Biochemist: The target is small ribosomal subunit protein bS20 from Lactobacillaceae: MPVIKSAIERMRTNEEARKKNASQKNEMRSAIKKFEKAEASGADDLDSAYRDAVAAIDHAKSKGLIKANNANRKKSHLANRLAKNDN

The starting binder is a nanobody, numbered sequentially along its chain: EVQLVESGGGLVQAGGSLRLSCAASGSISDMNLLRWYRQAPGKQRELVASITSGGITKYVDSVKGRFTISRDNAENTLYLQMNSLKPEDTAVYYCWDMDADSSAREYWGQGTQVTVSS

This is the structural model for those sequences.
């Protein structure tokens, strides 16, 4: 029955998308956490960690995993923290 | 694509003032962190000042009290008011922005020359 096979294929495709979306969000959260750890330890390469975190946030936004306002708030928080560490 | 254009540089005597501008155009919308850098002949590019969209500012010690960074979010323009200029401030001044909508890209202006004569 084509209908039953189509439903199974849709279920598999939906599960694959769900897993990919969760993994991409975890990549964003991991990049943000890496920046926070670099900030706390006074790492010399904080600019690089900031750029990586911003890129991960923008990537999640471009994939529709977070909304534009959420992405902007996250980036604004990171920018404020980086600026406080500028010397 | 973001385009940054600096202006306001020139030749000024020590003790004088200049105001640098950096106009941002293109598809960028956020500008969460903006910076001025400078590069003197034979030296590495150094951070001069930074400002966030929330108004947090920072300065390198050598310019504190003399330089003021500011921004006009409505005009997408970054400023650097430079007072009490010294010959050691002579450099090419660059504005810096990170593209909010792409993978960790950073954008630099072409630079504007500031020359302070004694």
């Amino acid at each position: 029955m084509p209908v039953i096979k189509s439903a199974i294929e849709r279920m598999r495709t939906n599960e694959e998308a769900r897993k990919k979306n969760a993994s991409q969000k975890n990549e964003m959260r991991s990049a943000i956490k890496k920046f926070e750890k670099a900030e706390a330890s006074g790492a010399d390469d904080l600019d690089s960690a900031y750029r990586d975190a911003v890129a991960a946030i923008d990537h999640a936004k471009s994939k529709g995993l977070i909304k534009a306002n959420n992405a902007n708030r996250k980036k604004s928080h990171l920018a404020n923290r980086l600026a406080k560490n500028d010397n | 694509e973001v385009q940054l254009v600096e202006s306001g540089g020139g030749l000024v005597q020590a003790g004088g003032s200049l105001r640098l501008s950096c106009a941002a155009s293109g598809s960028i919308s956020d500008m969460n962190l903006l910076r001025w850098y400078r590069q003197a002949p034979g030296k590495q590019r150094e951070l001069v000042a930074s400002i966030t969209s929330g108004g947090i500012t920072k300065y390198v010690d050598s310019v504190k009290g003399r330089f003021t960074i500011s921004r006009d979010n409505a005009e997408n323009t970054l400023y650097l008011q430079m007072n009490s200029l010294k010959p050691e401030d002579t450099a090419v001044y660059y504005c810096w922005d990170m593209d909010a909508d792409s993978s960790a890209r950073e954008y630099w202006g072409q630079g504007t020359q500031v020359t302070v004569s004694s």

Where does it sit?

Structural biologist: Against the target's helical stretches from D47 to K61 and K75 to K84, and the tail carrying D86 and N87. All structures and binding outcomes here are computed, not measured.

Biochemist: The first design makes D30N, N32E, L33V and R35L in CDR1. D30 grazes target N72, N32 rests on K75, L33 meets Y50 and L82, and R35 forms salt bridges with D47 and D86. Is it a stronger binder?

Structural biologist: No, it is predicted to be far weaker, with no reliable placement. Leucine cannot replace arginine's salt bridges, a plausible cause, though four simultaneous substitutions prevent assigning blame.

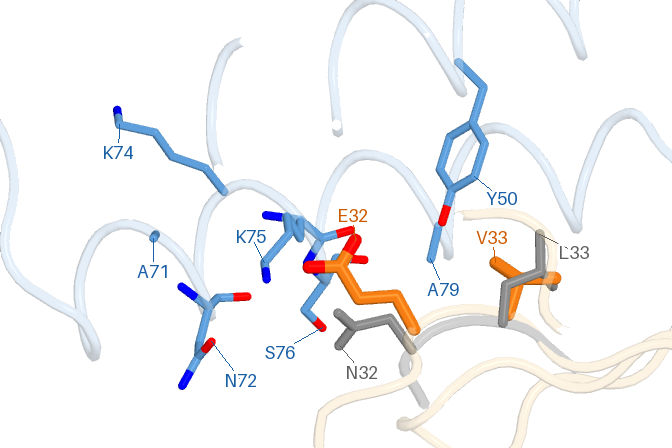
N32E and L33V overlaid on the parent pose near target Y50 and K75, with old side chains gray, new ones orange and target residues blue. Dashes in these pictures mark polar contacts in a single prediction; some don't hold up in repeat predictions, and the text doesn't count them.

Biochemist: Next, R35H accompanies S102H and A104Y in CDR3. R35 bridges the two aspartates, S102 brushes target D58, and A104 touches R51. Stronger or weaker than the parent sequence?

Structural biologist: Much weaker in the prediction, and its position is uncertain. Histidine is shorter than arginine and mostly neutral, so it probably cannot serve both aspartates.

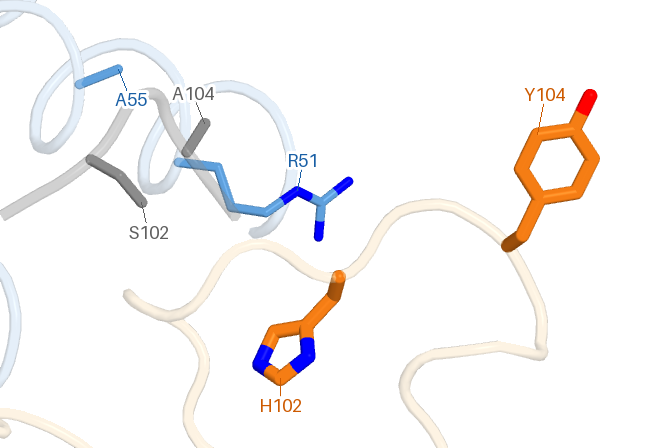
A104Y and S102H overlaid on the parent pose near target R51 and A55.

Biochemist: Take N32W, K58Y and A100Q. N32 meets target K75; K58, in CDR2, lies along A83, K84 and D86 and hydrogen-bonds to the K84 backbone; A100 skims D58 and K75. Is the hold reduced?

Structural biologist: Yes, the modelled hold drops sharply, leaving no dependable pose. Tyrosine may be a poor substitute for a flexible, positive lysine beside the target's acidic tail.

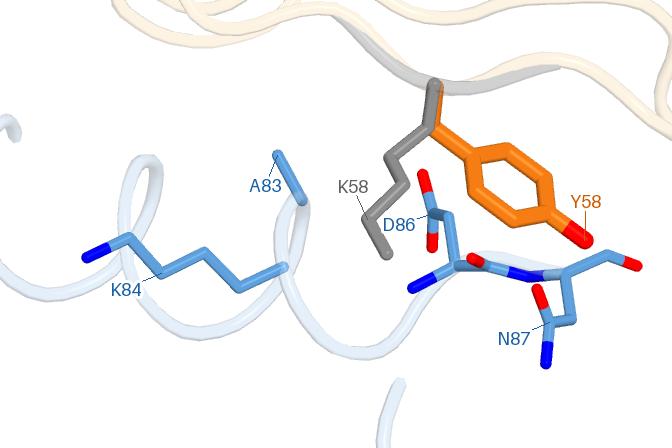
K58Y overlaid on the parent pose near target A83, K84 and D86.

Biochemist: Evaluate S50R, G54E and S103D. In CDR2, S50 hydrogen-bonds to target D86 and G54 grazes N80; S103 has no lasting contact.

Structural biologist: It probably underperforms the parent by far, and no convincing complex emerges. Arginine complements aspartate in charge, but may be too large for serine's space.

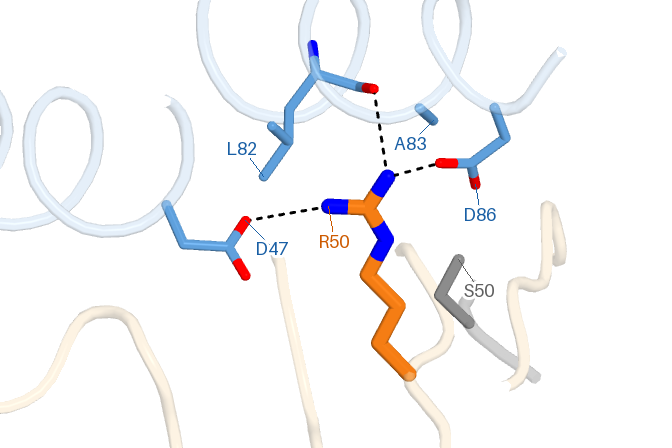
S50R with target D47, L82, A83 and D86.

Biochemist: N32D, R35Y, S50R and S102T change the residues meeting target K75, the D47 and D86 pair, D86 again and, lightly, D58. Claim: variant and parent bind about equally.

Structural biologist: False; predicted binding is far worse, with no settled pose. An arginine at binder position 50 apparently cannot compensate for losing R35 in this combination.

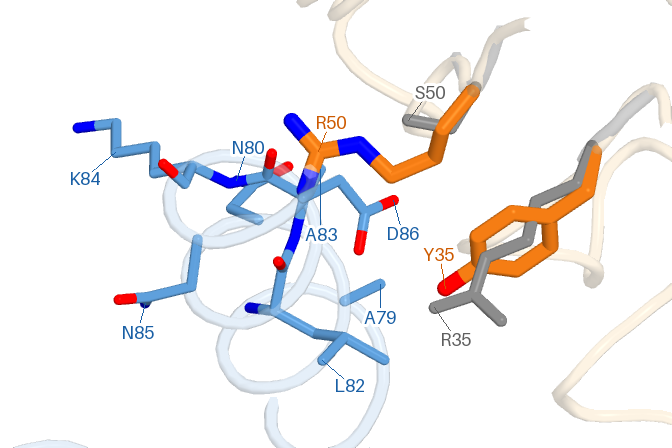
R35Y and S50R overlaid on the parent pose near target A83 and D86.

Biochemist: Now N32E, R35W, T52Y and S53Y. N32 and R35 have their original partners, T52 touches target A79 and hydrogen-bonds to N80, and S53 brushes S76. Is this stronger?

Structural biologist: No, it is computed to be far weaker and cannot be placed reliably. Three new aromatic side chains may crowd the helix, and R35's charge is gone again.

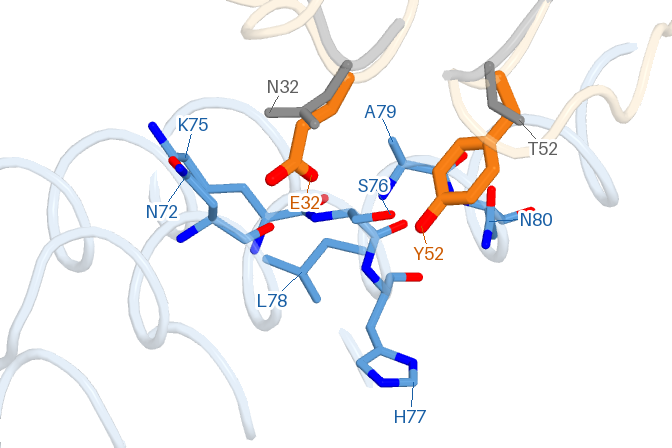
N32E and T52Y overlaid on the parent pose near target K75, A79 and N80.

Biochemist: Consider L33M, S53N and E106R. L33 contacts target Y50 and L82, S53 skims S76, and E106, in CDR3, forms a salt bridge with R51. Stronger or weaker?

Structural biologist: Stronger, as predicted, so this becomes the parent sequence. M33 lies against target A79, L82 and A83, and binder D99 gains a hydrogen bond to Y50, though K58 loses its bond to K84. N53 has no stable partner, and R106 sits near the like-charged R51. Methionine's fit to the hydrophobic patch may outweigh that repulsion.

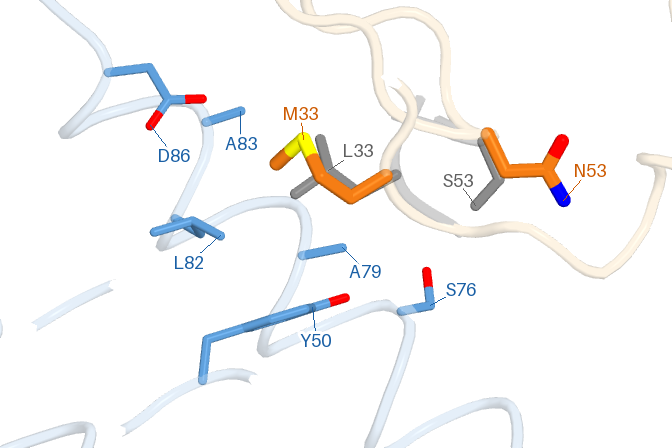
L33M and S53N with target Y50, S76, A79, L82 and A83.

Biochemist: From there come M33I, D101S, S103G and R106E. M33 covers that patch, D101 and S103 lack steady contacts, and R106 faces target R51. Does the hold weaken?

Structural biologist: No, the predicted hold becomes firmer, and all four substitutions carry forward. I33 contacts target Y50, L82 and A83, E106 restores the R51 salt bridge, and binder K58 regains the K84 backbone. S101 grazes target D58, while G103 has no partner. Relieving repulsion while keeping the patch covered probably helps.

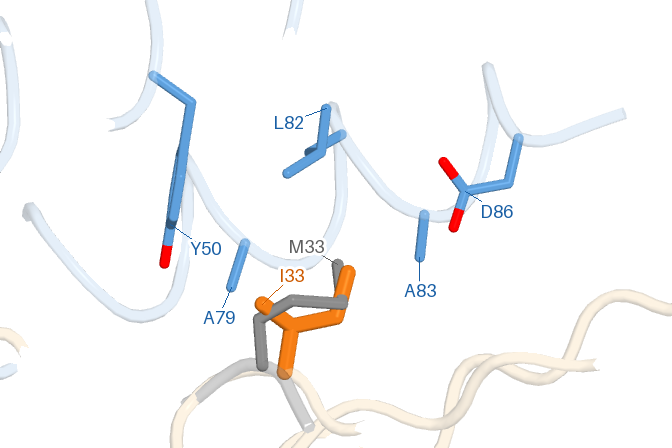
M33I with target Y50, L82 and A83.

Biochemist: Evaluate R35N, K58N and A100E. R35 pairs with target D47 and D86, K58 hydrogen-bonds to K84 and D86, and A100 now touches V54.

Structural biologist: It probably falls far below the parent, with no trustworthy pose. Removing two positive charges and adding a negative one likely suits these target aspartates poorly.

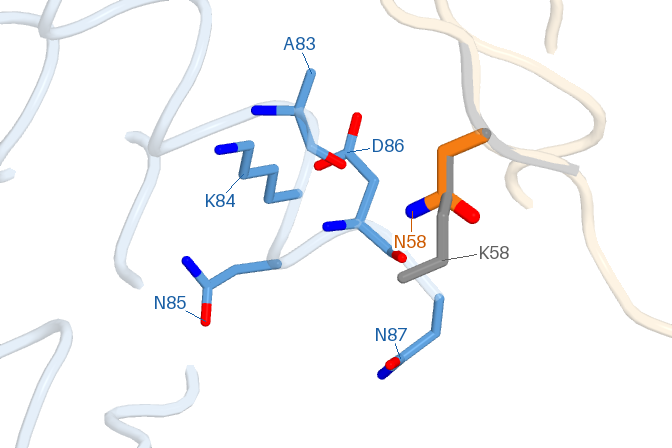
K58N overlaid on the parent pose near target K84 and D86.

Biochemist: With I33Y, S50E and Y59R, the old residues respectively cover the hydrophobic patch, bond to target D86 and brush N87. True or false: binding stays about equal?

Structural biologist: False; modelled binding is much worse and the placement unresolved. Glutamate would confront target D86 with a like charge, and tyrosine may overfill the patch.

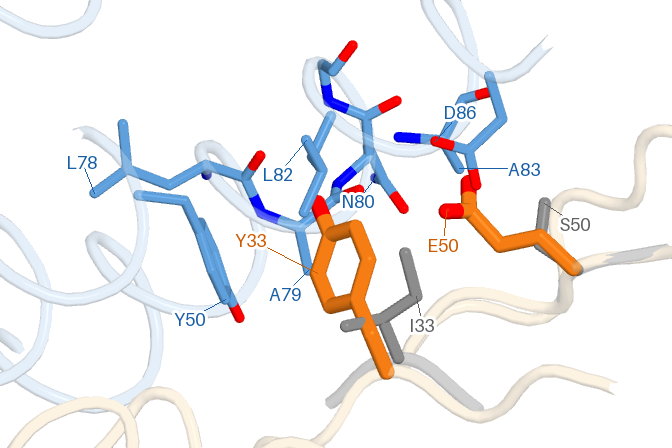
I33Y and S50E overlaid on the parent pose near target Y50, L82 and D86.

Biochemist: Next are S50N, G54N, I56V and A100Q. S50 bonds to target D86, G54 grazes N80, I56 lies across N80, A83 and K84, and A100 meets V54. Is it stronger?

Structural biologist: No, far weaker by prediction. N50 bonds to the target's A83 backbone instead, and binder R35 and L47 both lose D86. V56 keeps N80 and K84, while N54 and Q100 make only glancing contacts. Disruption around D86 is the likeliest explanation.

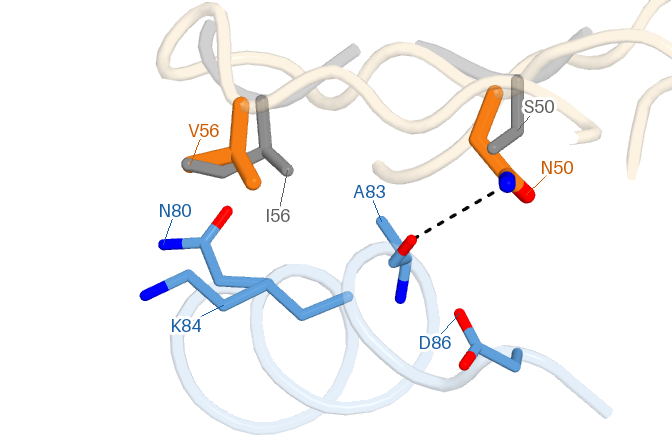
I56V and S50N with target N80, A83, K84 and D86.

Biochemist: What about I33V, G54D, S101D and A104E? I33 covers the patch, G54 and S101 skim target N80 and D58, and A104 nestles against R51, V54 and A55. Stronger or weaker?

Structural biologist: The prediction is far weaker, without a credible pose. Valine may underfill the patch, and glutamate may fit badly where alanine meets hydrophobic side chains.

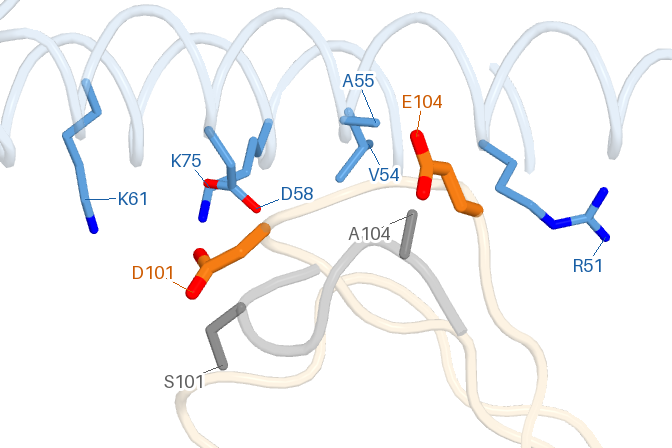
A104E and S101D overlaid on the parent pose near target R51, V54, A55 and D58.

Biochemist: Take D30L, S50G, I56L and E106K. D30 now forms a salt bridge with target K75, S50 bonds to D86, I56 spans N80 to K84, and E106 pairs with R51. Is the hold reduced?

Structural biologist: Yes, the computed hold is reduced and the binder shifts. G50 and K106 make no steady contacts, L30 only brushes target N72, and L56 keeps just A83. Losing serine's hydroxyl may matter more than reversing E106, since an earlier design improved despite such a reversal.

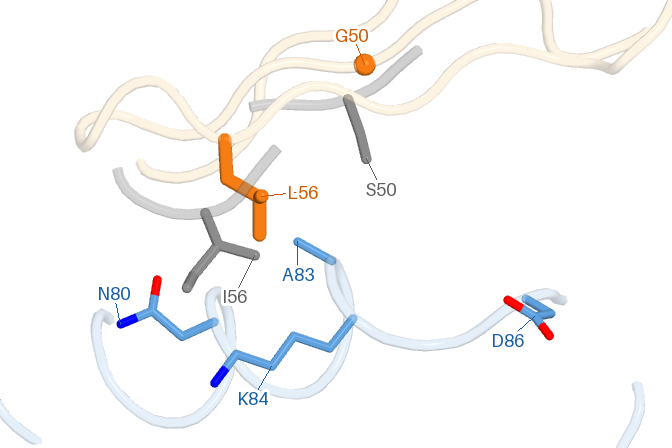
I56L and S50G with target N80, A83, K84 and D86.

Biochemist: Evaluate S50G, Y59H, A104L and E106G. The old residues meet target D86, N87 (lightly), the R51 to A55 stretch, and R51, respectively.

Structural biologist: It probably underperforms the parent. The binder shifts, and none of the new residues keeps a stable contact. Both S50G designs also pull binder L47 off target D86, suggesting that serine helps position the tail.

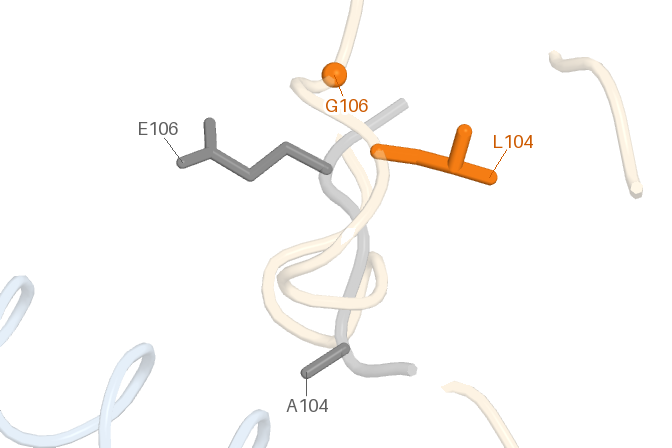
A104L and E106G, with the parent overlaid on the new pose and no target residue close enough to draw.

Biochemist: D30T, R35L, I56L and A100V replace the partners of target K75, the aspartate pair, the N80 to K84 stretch, and V54. Claim: binding is about equal.

Structural biologist: False; it is predicted to bind worse, in a different pose. L35 moves to target A55, V100 meets D47, T30 grazes R51, and L56 loses contact. R35's salt bridges may help set the binder's orientation.

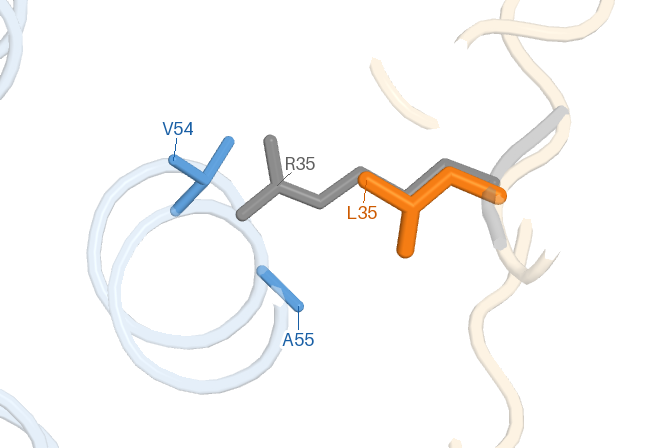
R35L near target V54 and A55, with the parent overlaid on the new pose.

Biochemist: Now D30S, L34M, I56V and S102E. D30 pairs with target K75, I56 touches N80, A83 and K84, and neither L34 nor S102 has a steady partner. Is it stronger?

Structural biologist: Yes, it is predicted to be stronger and becomes the parent sequence. E102 forms a salt bridge with target K61, despite lying against the like-charged D58. V56 retains N80 and K84, S30 only skims K75, and M34 has no lasting contact. The new bridge may explain the gain, but it is never tested alone, and I56V also appears in a much weaker design.

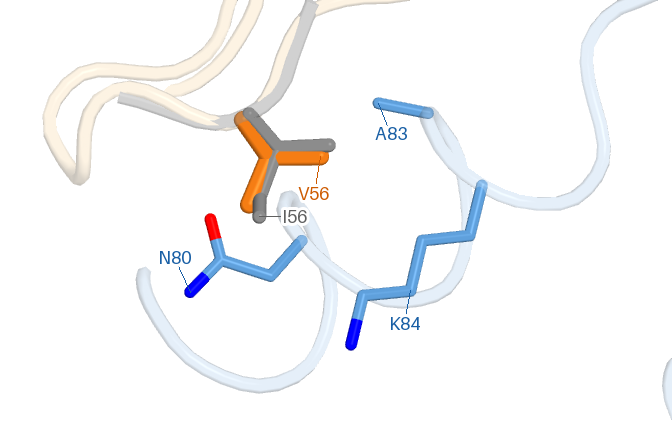
I56V with target N80, A83 and K84.

Biochemist: Consider T52E, K58L, D99T and G103L. T52 hydrogen-bonds to target N80, K58 to K84 and D86, D99 to Y50, and G103's backbone to D58. Stronger or weaker?

Structural biologist: Far weaker in the model, with no dependable placement. Four hydrogen-bonding positions change together, and leucine cannot reproduce lysine's side-chain bonds, so the damage may be shared.

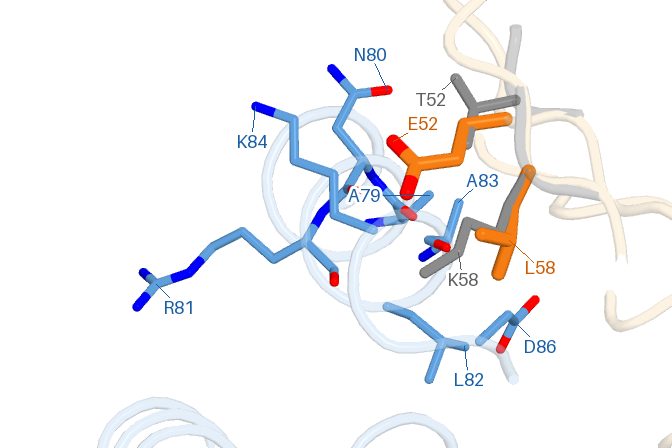
K58L and T52E overlaid on the parent pose near target N80, K84 and D86.

Biochemist: Which design is best overall?

Structural biologist: The one carrying D30S, L33I, L34M, S53N, I56V, D101S, S102E and S103G relative to the start: EVQLVESGGGLVQAGGSLRLSCAASGSISSMNIMRWYRQAPGKQRELVASITNGGVTKYVDSVKGRFTISRDNAENTLYLQMNSLKPEDTAVYYCWDMDASEGAREYWGQGTQVTVSS

It is predicted to bind far better than the starting nanobody, with moderate confidence in the interface. Here N53 also hydrogen-bonds to target S76.

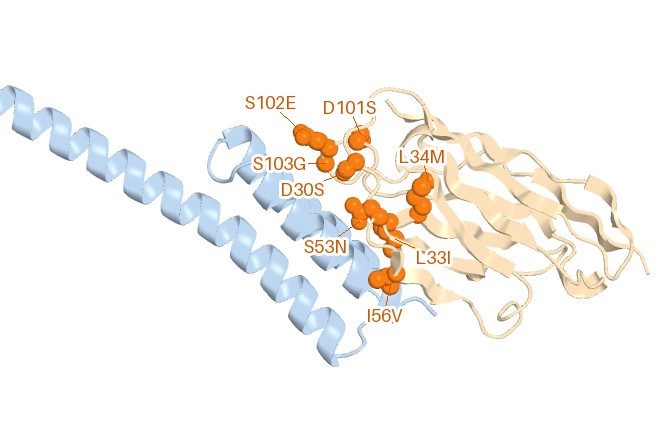
The final complex, with the target pale blue, the binder pale orange and side chains differing from the start as orange spheres.

Biochemist: So what does this target want?

Structural biologist: The predictions favor a long positive side chain, R35, between target D47 and D86, with a small hydroxyl at S50 and a lysine at K58 securing the tail. Every design replacing one of those three fares worse, although always alongside other substitutions. Binder position 33 suits isoleucine or methionine against the patch around target L82 and A83, with M98 covering Y50 and R51.

Around that core, the models favor compact residues at binder T52, V56 and A104, a hydrogen-bond acceptor at D99 for target Y50, and glutamate at 102 for K61. Binder D30 and E106 appear more negotiable. The predictions argue against removing R35's charge, placing acid beside target D86, and putting bulky side chains where small ones sit against the helices.